# Shaping a helical minibinder for an RNase A-like domain

The target is an RNase A-like domain-containing protein from Actinomycetes, possibly just one domain of it.

Target sequence: MLAGETPILVHNCNNLAGDVAKFPGQAHALDEHVNVSQQQATALAARKGGPNGVFLDAQTAQQVVDYGLAGNEKRVNTWLRGSERQLTIKGSLGANNPIGWAAHPDGRITPTSNQYTMVLQRQKGHAGGYFVLTAYPR

Starting minibinder, 70 residues: QSPASLSREIKALRIEANIRSRVFDHALDRFQNAERSGRDSASARRRAKRAMFDYERVLERLERALRRAQ

Predicted starting complex, target first:
């Protein structure tokens, strides 16, 4: 992430809060998978009939997305040269680091694994050519 | 490991899992409250991460014991 010489020109850096601000109603990682209460996450889990993963905090979510983007740079670049609207990246952190929790339809809260999913959405004109549509721990 | 010994292990792990679940729920609540208040959340964050790790480890041990009992 940023620390430039001029106004922050951070090409290829992702900013989850920025994506949500610029693409409201589309980018939803923060609304569903970061800044949600246990009660809100349980309601989301109930609606979809399965667990709703939540990163521990925004710092964790950003670190995981940064990790996933760094490890998949070639795949992202190849995708950007194609025409598919979305790219789904699944992966794991290398260490047994707790990254989040999951709410379940029955109200239970459990830790997630070290696995994550993130979805990139192609966006012409945006820095890097995409924004992060969603990301969550699994 | 004997069937009786495995059964005792599973029972002990279920008891510990219940304890860890409550510790984790409280630690997570405290962290989220600290974040909302804008005050010292670093200590609450570390405690939540520890509680999360401890609970996950107990759940892993329980899952392995249950698979051995199948």
């Amino acid at each position: 992430m940023l620390a430039g010489e001029t106004p922050i020109l951070v090409h290829n850096c992702n900013n989850l809060a920025g994506d949500v601000a610029k693409f409201p109603g589309q980018a939803h990682a923060l609304d569903e998978h970061v800044n949600v209460s246990q009660q809100q996450a349980t309601a989301l889990a109930a609606r979809k009939g399965g667990p709703n993963g939540v990163f521990l905090d925004a710092q964790t979510a950003q670190q995981v997305v940064d990790y996933g983007l760094a490890g998949n740079e070639k795949r992202v670049n190849t995708w950007l040269r194609g025409s598919e609207r979305q790219l789904t990246i699944k992966g794991s952190l290398g260490a047994n680091n707790p990254i989040g929790w999951a709410a379940h339809p029955d109200g239970r809260i459990t830790p997630t694994s070290n696995q994550y999913t993130m979805v990139l959405q192609r966006q012409k004109g945006h820095a890097g050519g995409y924004f992060v549509l969603t990301a969550y721990p699994r | 490991q004997s069937p009786a010994s495995l059964s005792r292990e599973i029972k002990a792990l279920r008891i510990e899992a219940n304890i860890r679940s409550r510790v984790f729920d409280h630690a997570l609540d405290r962290f989220q409250n600290a974040e909302r208040s804008g005050r010292d959340s670093a200590s609450a964050r570390r405690r939540a991460k520890r509680a999360m790790f401890d609970y996950e480890r107990v759940l892993e041990r329980l899952e392995r014991a249950l698979r051995r009992a199948q």

All structures and binding outcomes here are computer predictions, not measurements.

The binder lays two helices against the target. From helix 1, Phe24 and Leu28 rest on target Trp101, Phe31 meets target Leu56 and Asp57, and Gln32 hydrogen-bonds to the target's Val36 backbone. From helix 2, Arg45 and Lys49 lie by target Leu56, while Met52, Tyr55, Glu56 and Leu59 cover the target surface around Pro98 and Pro111. This design is our first lead.

## The flanks of the site

Problem: What happens with Arg45Glu, a charge reversal in helix 2?

Solution: The mutant scores far below the starting design, and no reliable pose emerges. Arg45 forms a salt bridge with target Asp57 and a hydrogen bond with target Thr60. Glutamate probably repels the aspartate that arginine attracts.

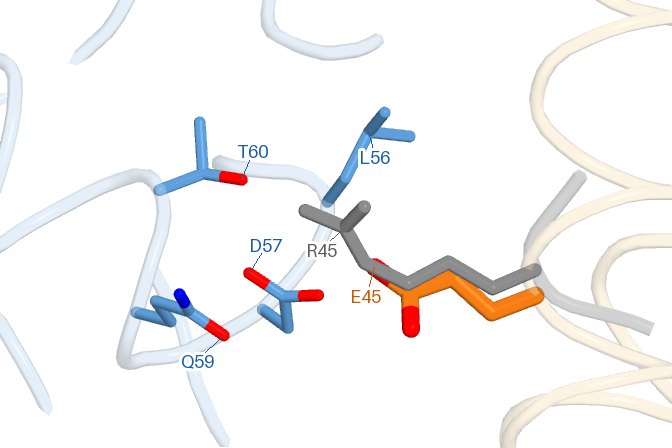
Arg45Glu beside target Leu56, Asp57 and Thr60, with the old side chain gray, the new one orange and target residues blue. The close-ups each come from a single predicted structure, whose polar contacts are dashed; only those that persist from model to model count as bonds in the text.

Problem: How does Ser21Glu, in helix 1, compare?

Solution: It is predicted to bind better and becomes the current lead. Serine has no lasting contact, whereas the longer, negative glutamate forms a salt bridge with target Arg108. Binder Tyr55 also gains a hydrogen bond to the target's Ile109 backbone, though binder Phe24 leaves target Thr110.

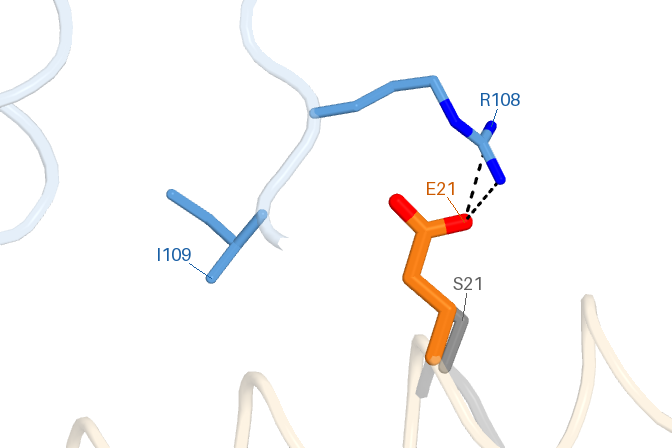
Ser21Glu with target Arg108 and Ile109.

Problem: What does Tyr55Leu do in helix 2?

Solution: It underperforms in silico. Leucine still touches target Pro111 but gives up target Thr110 and the bond to Ile109. Tyrosine's reach and hydroxyl both seem useful here.

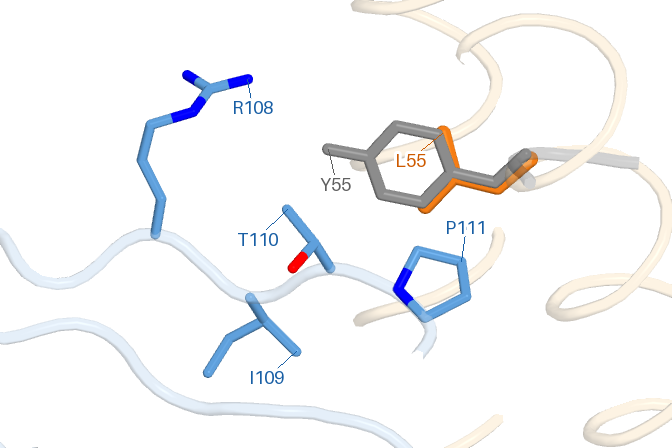
Tyr55Leu with target Ile109, Thr110 and Pro111.

Problem: And Glu60Gln, which removes a charge from helix 2?

Solution: It scores level with the current lead and is not kept. Neither side chain holds a steady contact with the target, so the charge appears to matter little in this design.

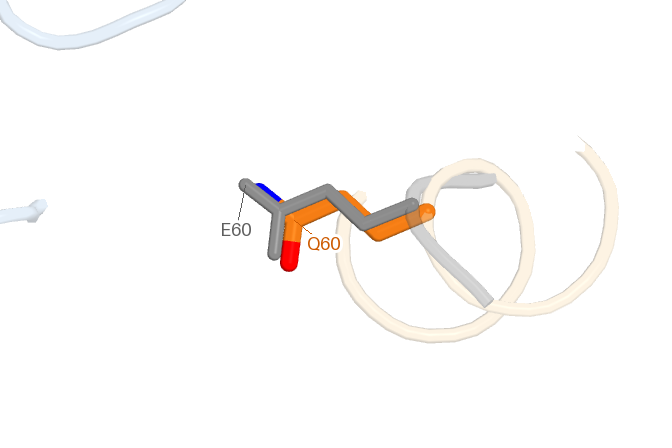
Glu60Gln, with no target residue near enough to draw.

Problem: Where does Glu35Arg, in helix 1, leave us?

Solution: It is predicted to bind more weakly. Glu35 sits near the like-charged target Asp57; arginine touches that residue and hydrogen-bonds to target Asn35 and the Leu56 backbone. But binder Gln32 and Tyr55 lose their bonds to the target backbone, and binder Met52 leaves target Pro111. Those losses may outweigh the local gain.

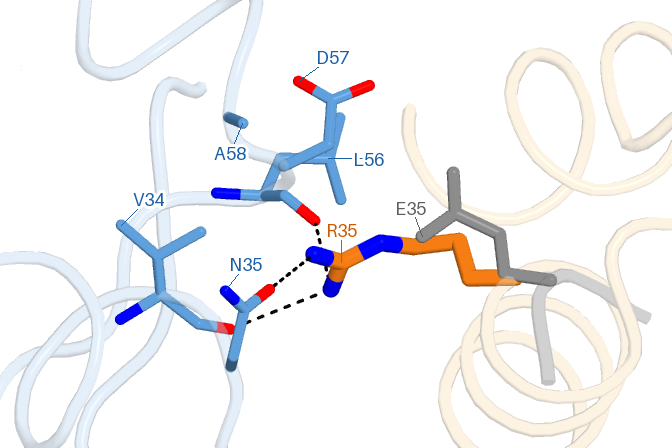
Glu35Arg with target Asn35, Leu56 and Asp57.

## Helix 2 against the loops

Problem: What follows from Met52Val?

Solution: The mutant falls far below the current lead in silico, with no dependable pose. Methionine stretches across target Pro98, Gly100 and Pro111. Valine is also hydrophobic, but it is probably too short to span them, and its branching suits helices less well.

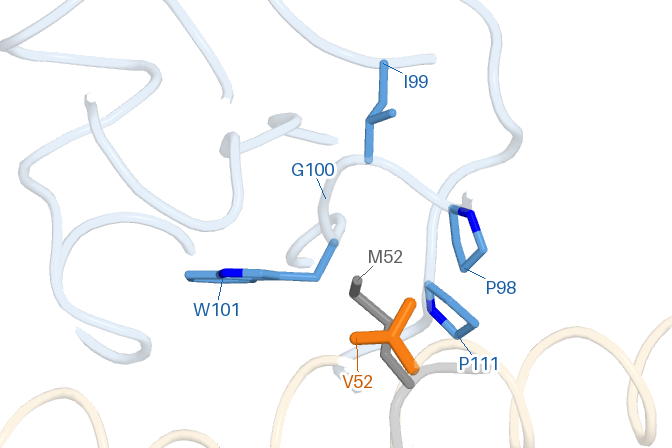
Met52Val laid onto the earlier design's pose, with target Pro98, Gly100 and Pro111.

Problem: How does Lys49Glu, a turn earlier, fare?

Solution: It is predicted to bind much worse, and its placement is uncertain. Lys49 simply leans on target Leu56, which alone does not explain so large a drop. Extra negative charge near target Asp57 is one possible cause.

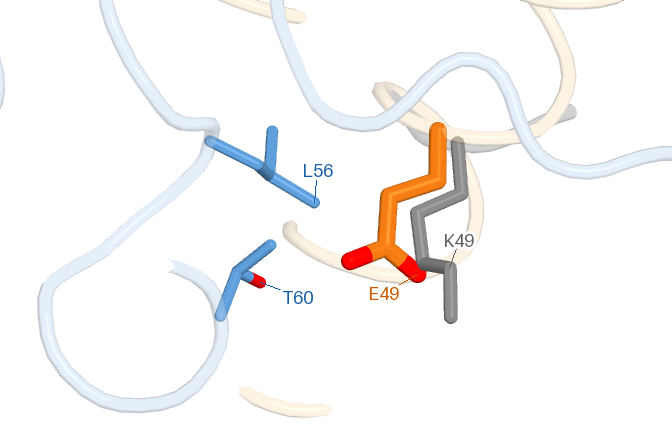
Lys49Glu laid onto the earlier design's pose, with target Leu56 and Thr60.

## Helix 1 at Arg108 and Asp57

Problem: What is the effect of Glu21Gln?

Solution: It scores below the current lead. Glutamine has glutamate's length without its charge, and the salt bridge to target Arg108 disappears, as do the bonds from binder Gln32 and Tyr55 to the target backbone. With serine also trailing, charge looks like the important property.

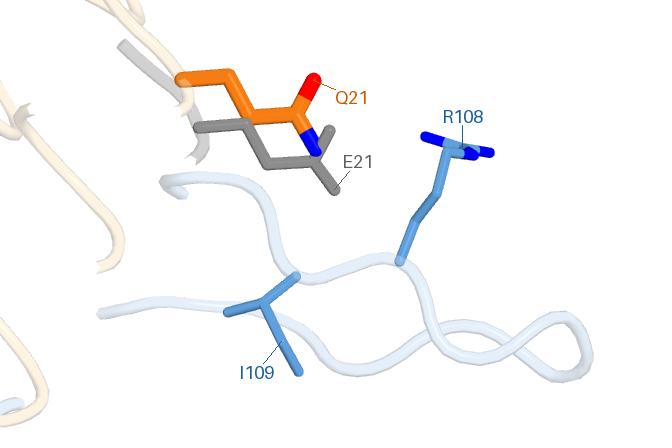
Glu21Gln with target Arg108 and Ile109.

Problem: What about Phe31Tyr, which adds one hydroxyl?

Solution: This mutant outperforms the current lead in silico and replaces it. The ring stays against target Leu56 and Asp57 and now hydrogen-bonds to Asp57. That bond plausibly explains the gain, which comes even though binder Met52 loses touch with target Pro111.

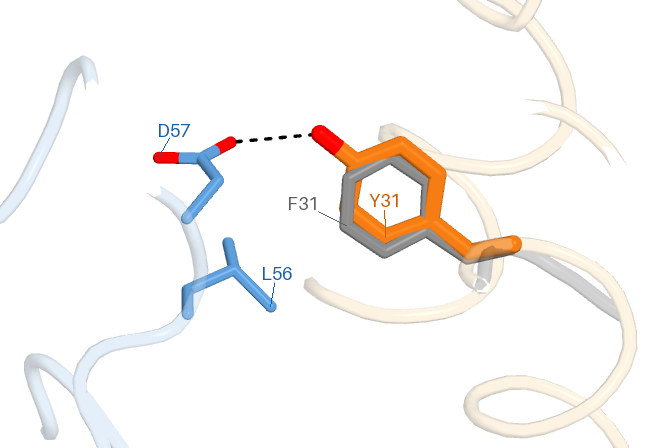
Phe31Tyr with target Leu56 and Asp57.

## The proline patch and the Trp101 face

Problem: How does Glu56Met behave in helix 2?

Solution: Predicted binding is essentially unchanged, so glutamate stays. It touches target Pro98 and Pro111, whereas methionine keeps only Pro111, and binder Phe53 picks up target Asn96. A nonpolar side chain alone seems to offer no advantage.

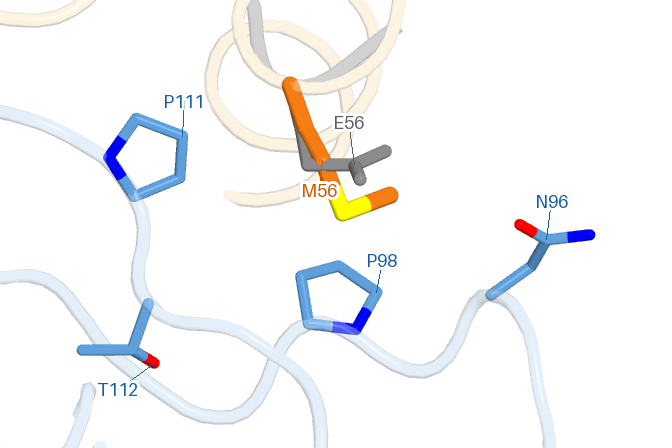
Glu56Met with target Asn96, Pro98 and Pro111.

Problem: What comes of Leu28Lys in helix 1?

Solution: It underperforms badly in silico. Leucine nestles against target Gln38 and Trp101; lysine keeps Trp101 and hydrogen-bonds to Gln38. However, the hydrogen bonds linking binder Asp25 to target Gln38 and binder Gln32 to target Val36 vanish, and binder Glu35 sits close to target Asp57. A charge here probably unsettles the helix's fit.

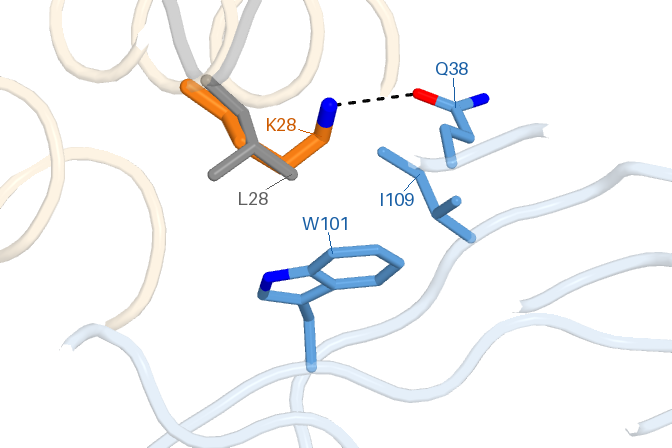
Leu28Lys with target Gln38, Trp101 and Ile109.

Problem: And Phe24Ala, one turn away?

Solution: The mutant scores far below the current lead. Phenylalanine covers target Trp101 and Ile109, while alanine holds no steady contact, and binder Leu28 loses target Gln38. Binder Met52 and Tyr55 pick up Trp101 and Ile109 respectively, but apparently cannot replace the ring.

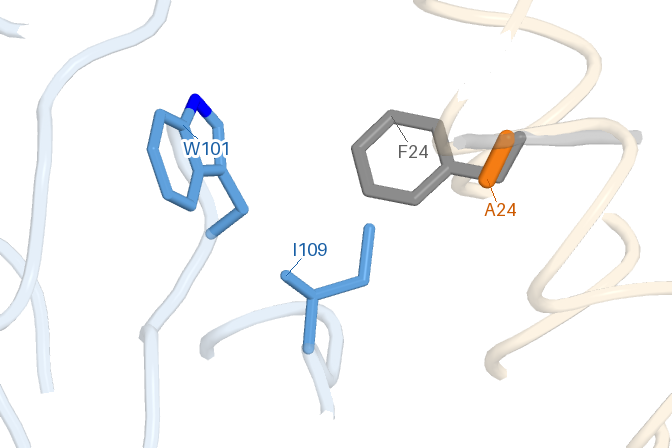
Phe24Ala with target Trp101 and Ile109.

Problem: What does Glu56Tyr do in helix 2?

Solution: It is predicted to bind more tightly and is carried forward as the current lead. Tyrosine keeps target Pro98 and Pro111, extends to Thr112 and Ser113, and hydrogen-bonds to Asn96. Binder Glu60 now bonds to Asn96 too, and binder Met52 reaches target Leu56. A broad ring with a polar tip seems to fit this patch better than glutamate or methionine.

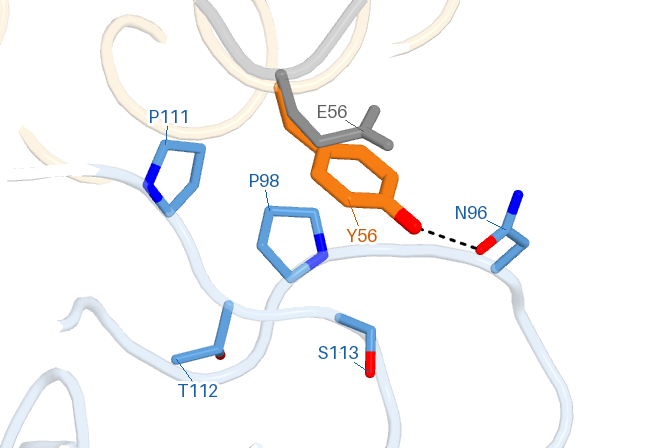
Glu56Tyr with target Asn96, Pro98, Pro111, Thr112 and Ser113.

Problem: How does Leu28Trp turn out in helix 1?

Solution: It is predicted to bind far more weakly, without a trustworthy pose. Tryptophan is probably too bulky for leucine's place by target Gln38 and Trp101. Together with lysine, it suggests a site sensitive to both size and charge.

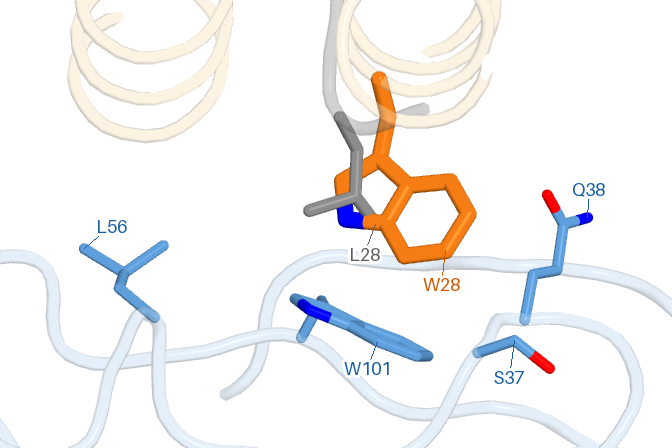
Leu28Trp with target Gln38, Leu56 and Trp101.

## Helix 1 beside Asp57 and Gln38

Problem: What changes with Tyr31His?

Solution: It scores about even with the current lead, which keeps tyrosine. Histidine preserves the contacts with target Leu56 and Asp57, including the hydrogen bond. Either ring can donate such a bond and phenylalanine cannot, which fits all three results.

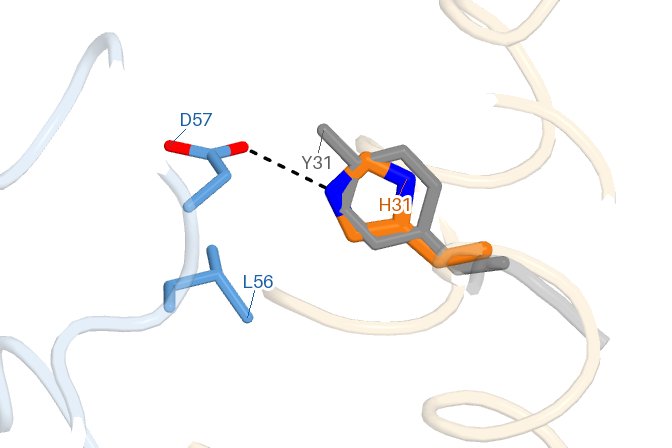
Tyr31His with target Leu56 and Asp57.

Problem: What does Asp29Ala do?

Solution: It makes little difference in silico and is not adopted. Both residues only graze target Gln38, so this side chain probably contributes little.

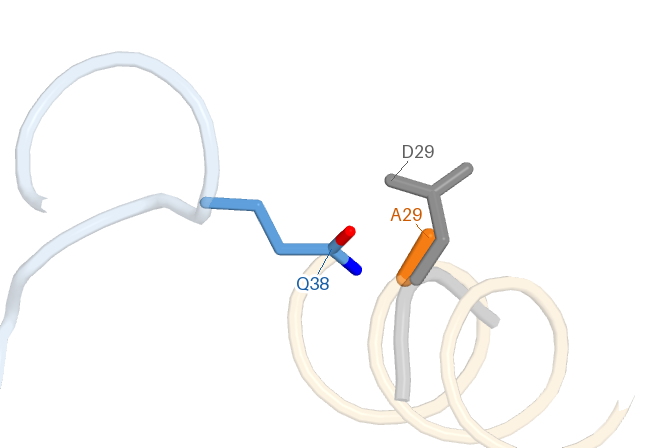
Asp29Ala with target Gln38.

## The whole interface

The best design carries Ser21Glu/Phe31Tyr/Glu56Tyr. It scores far above the starting design, and its interface is predicted with confidence.

Final sequence: QSPASLSREIKALRIEANIRERVFDHALDRYQNAERSGRDSASARRRAKRAMFDYYRVLERLERALRRAQ

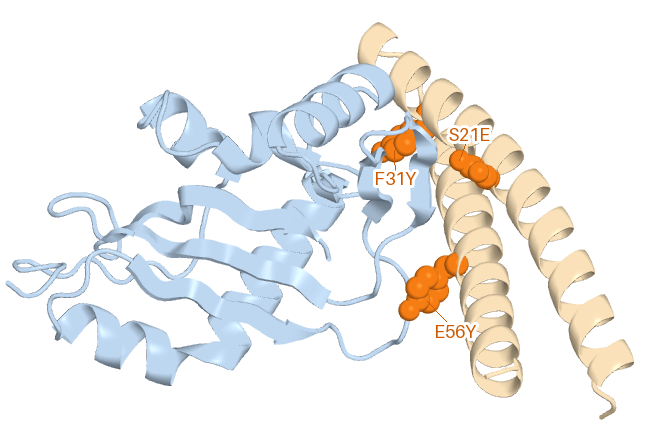
The final complex, with the target pale blue, the binder pale orange and the side chains that differ from the start as orange spheres.

The predictions favor a binder with a fitted hydrophobic center: a large ring at 24 against target Trp101 and Ile109, a medium nonpolar residue at 28, and a long, flexible one at 52 over target Pro98 and Gly100. Around it they favor rings that also form hydrogen bonds: tyrosine or histidine at 31 for target Asp57, tyrosine at 55 for the Ile109 backbone, and tyrosine at 56 for Asn96 and the prolines. The preferred charges are an acid at 21 facing target Arg108, arginine at 45 facing target Asp57, and lysine at 49.

They disfavor acids at 45 and 49, smaller side chains at 24, 52 and 55, and lysine or tryptophan at 28. Position 29 looks tolerant, as does 60, though that test precedes its bond to target Asn96. Arginine at 35 and lysine at 28 add a caution: a new hydrogen bond can accompany weaker predicted binding when established bonds are lost elsewhere.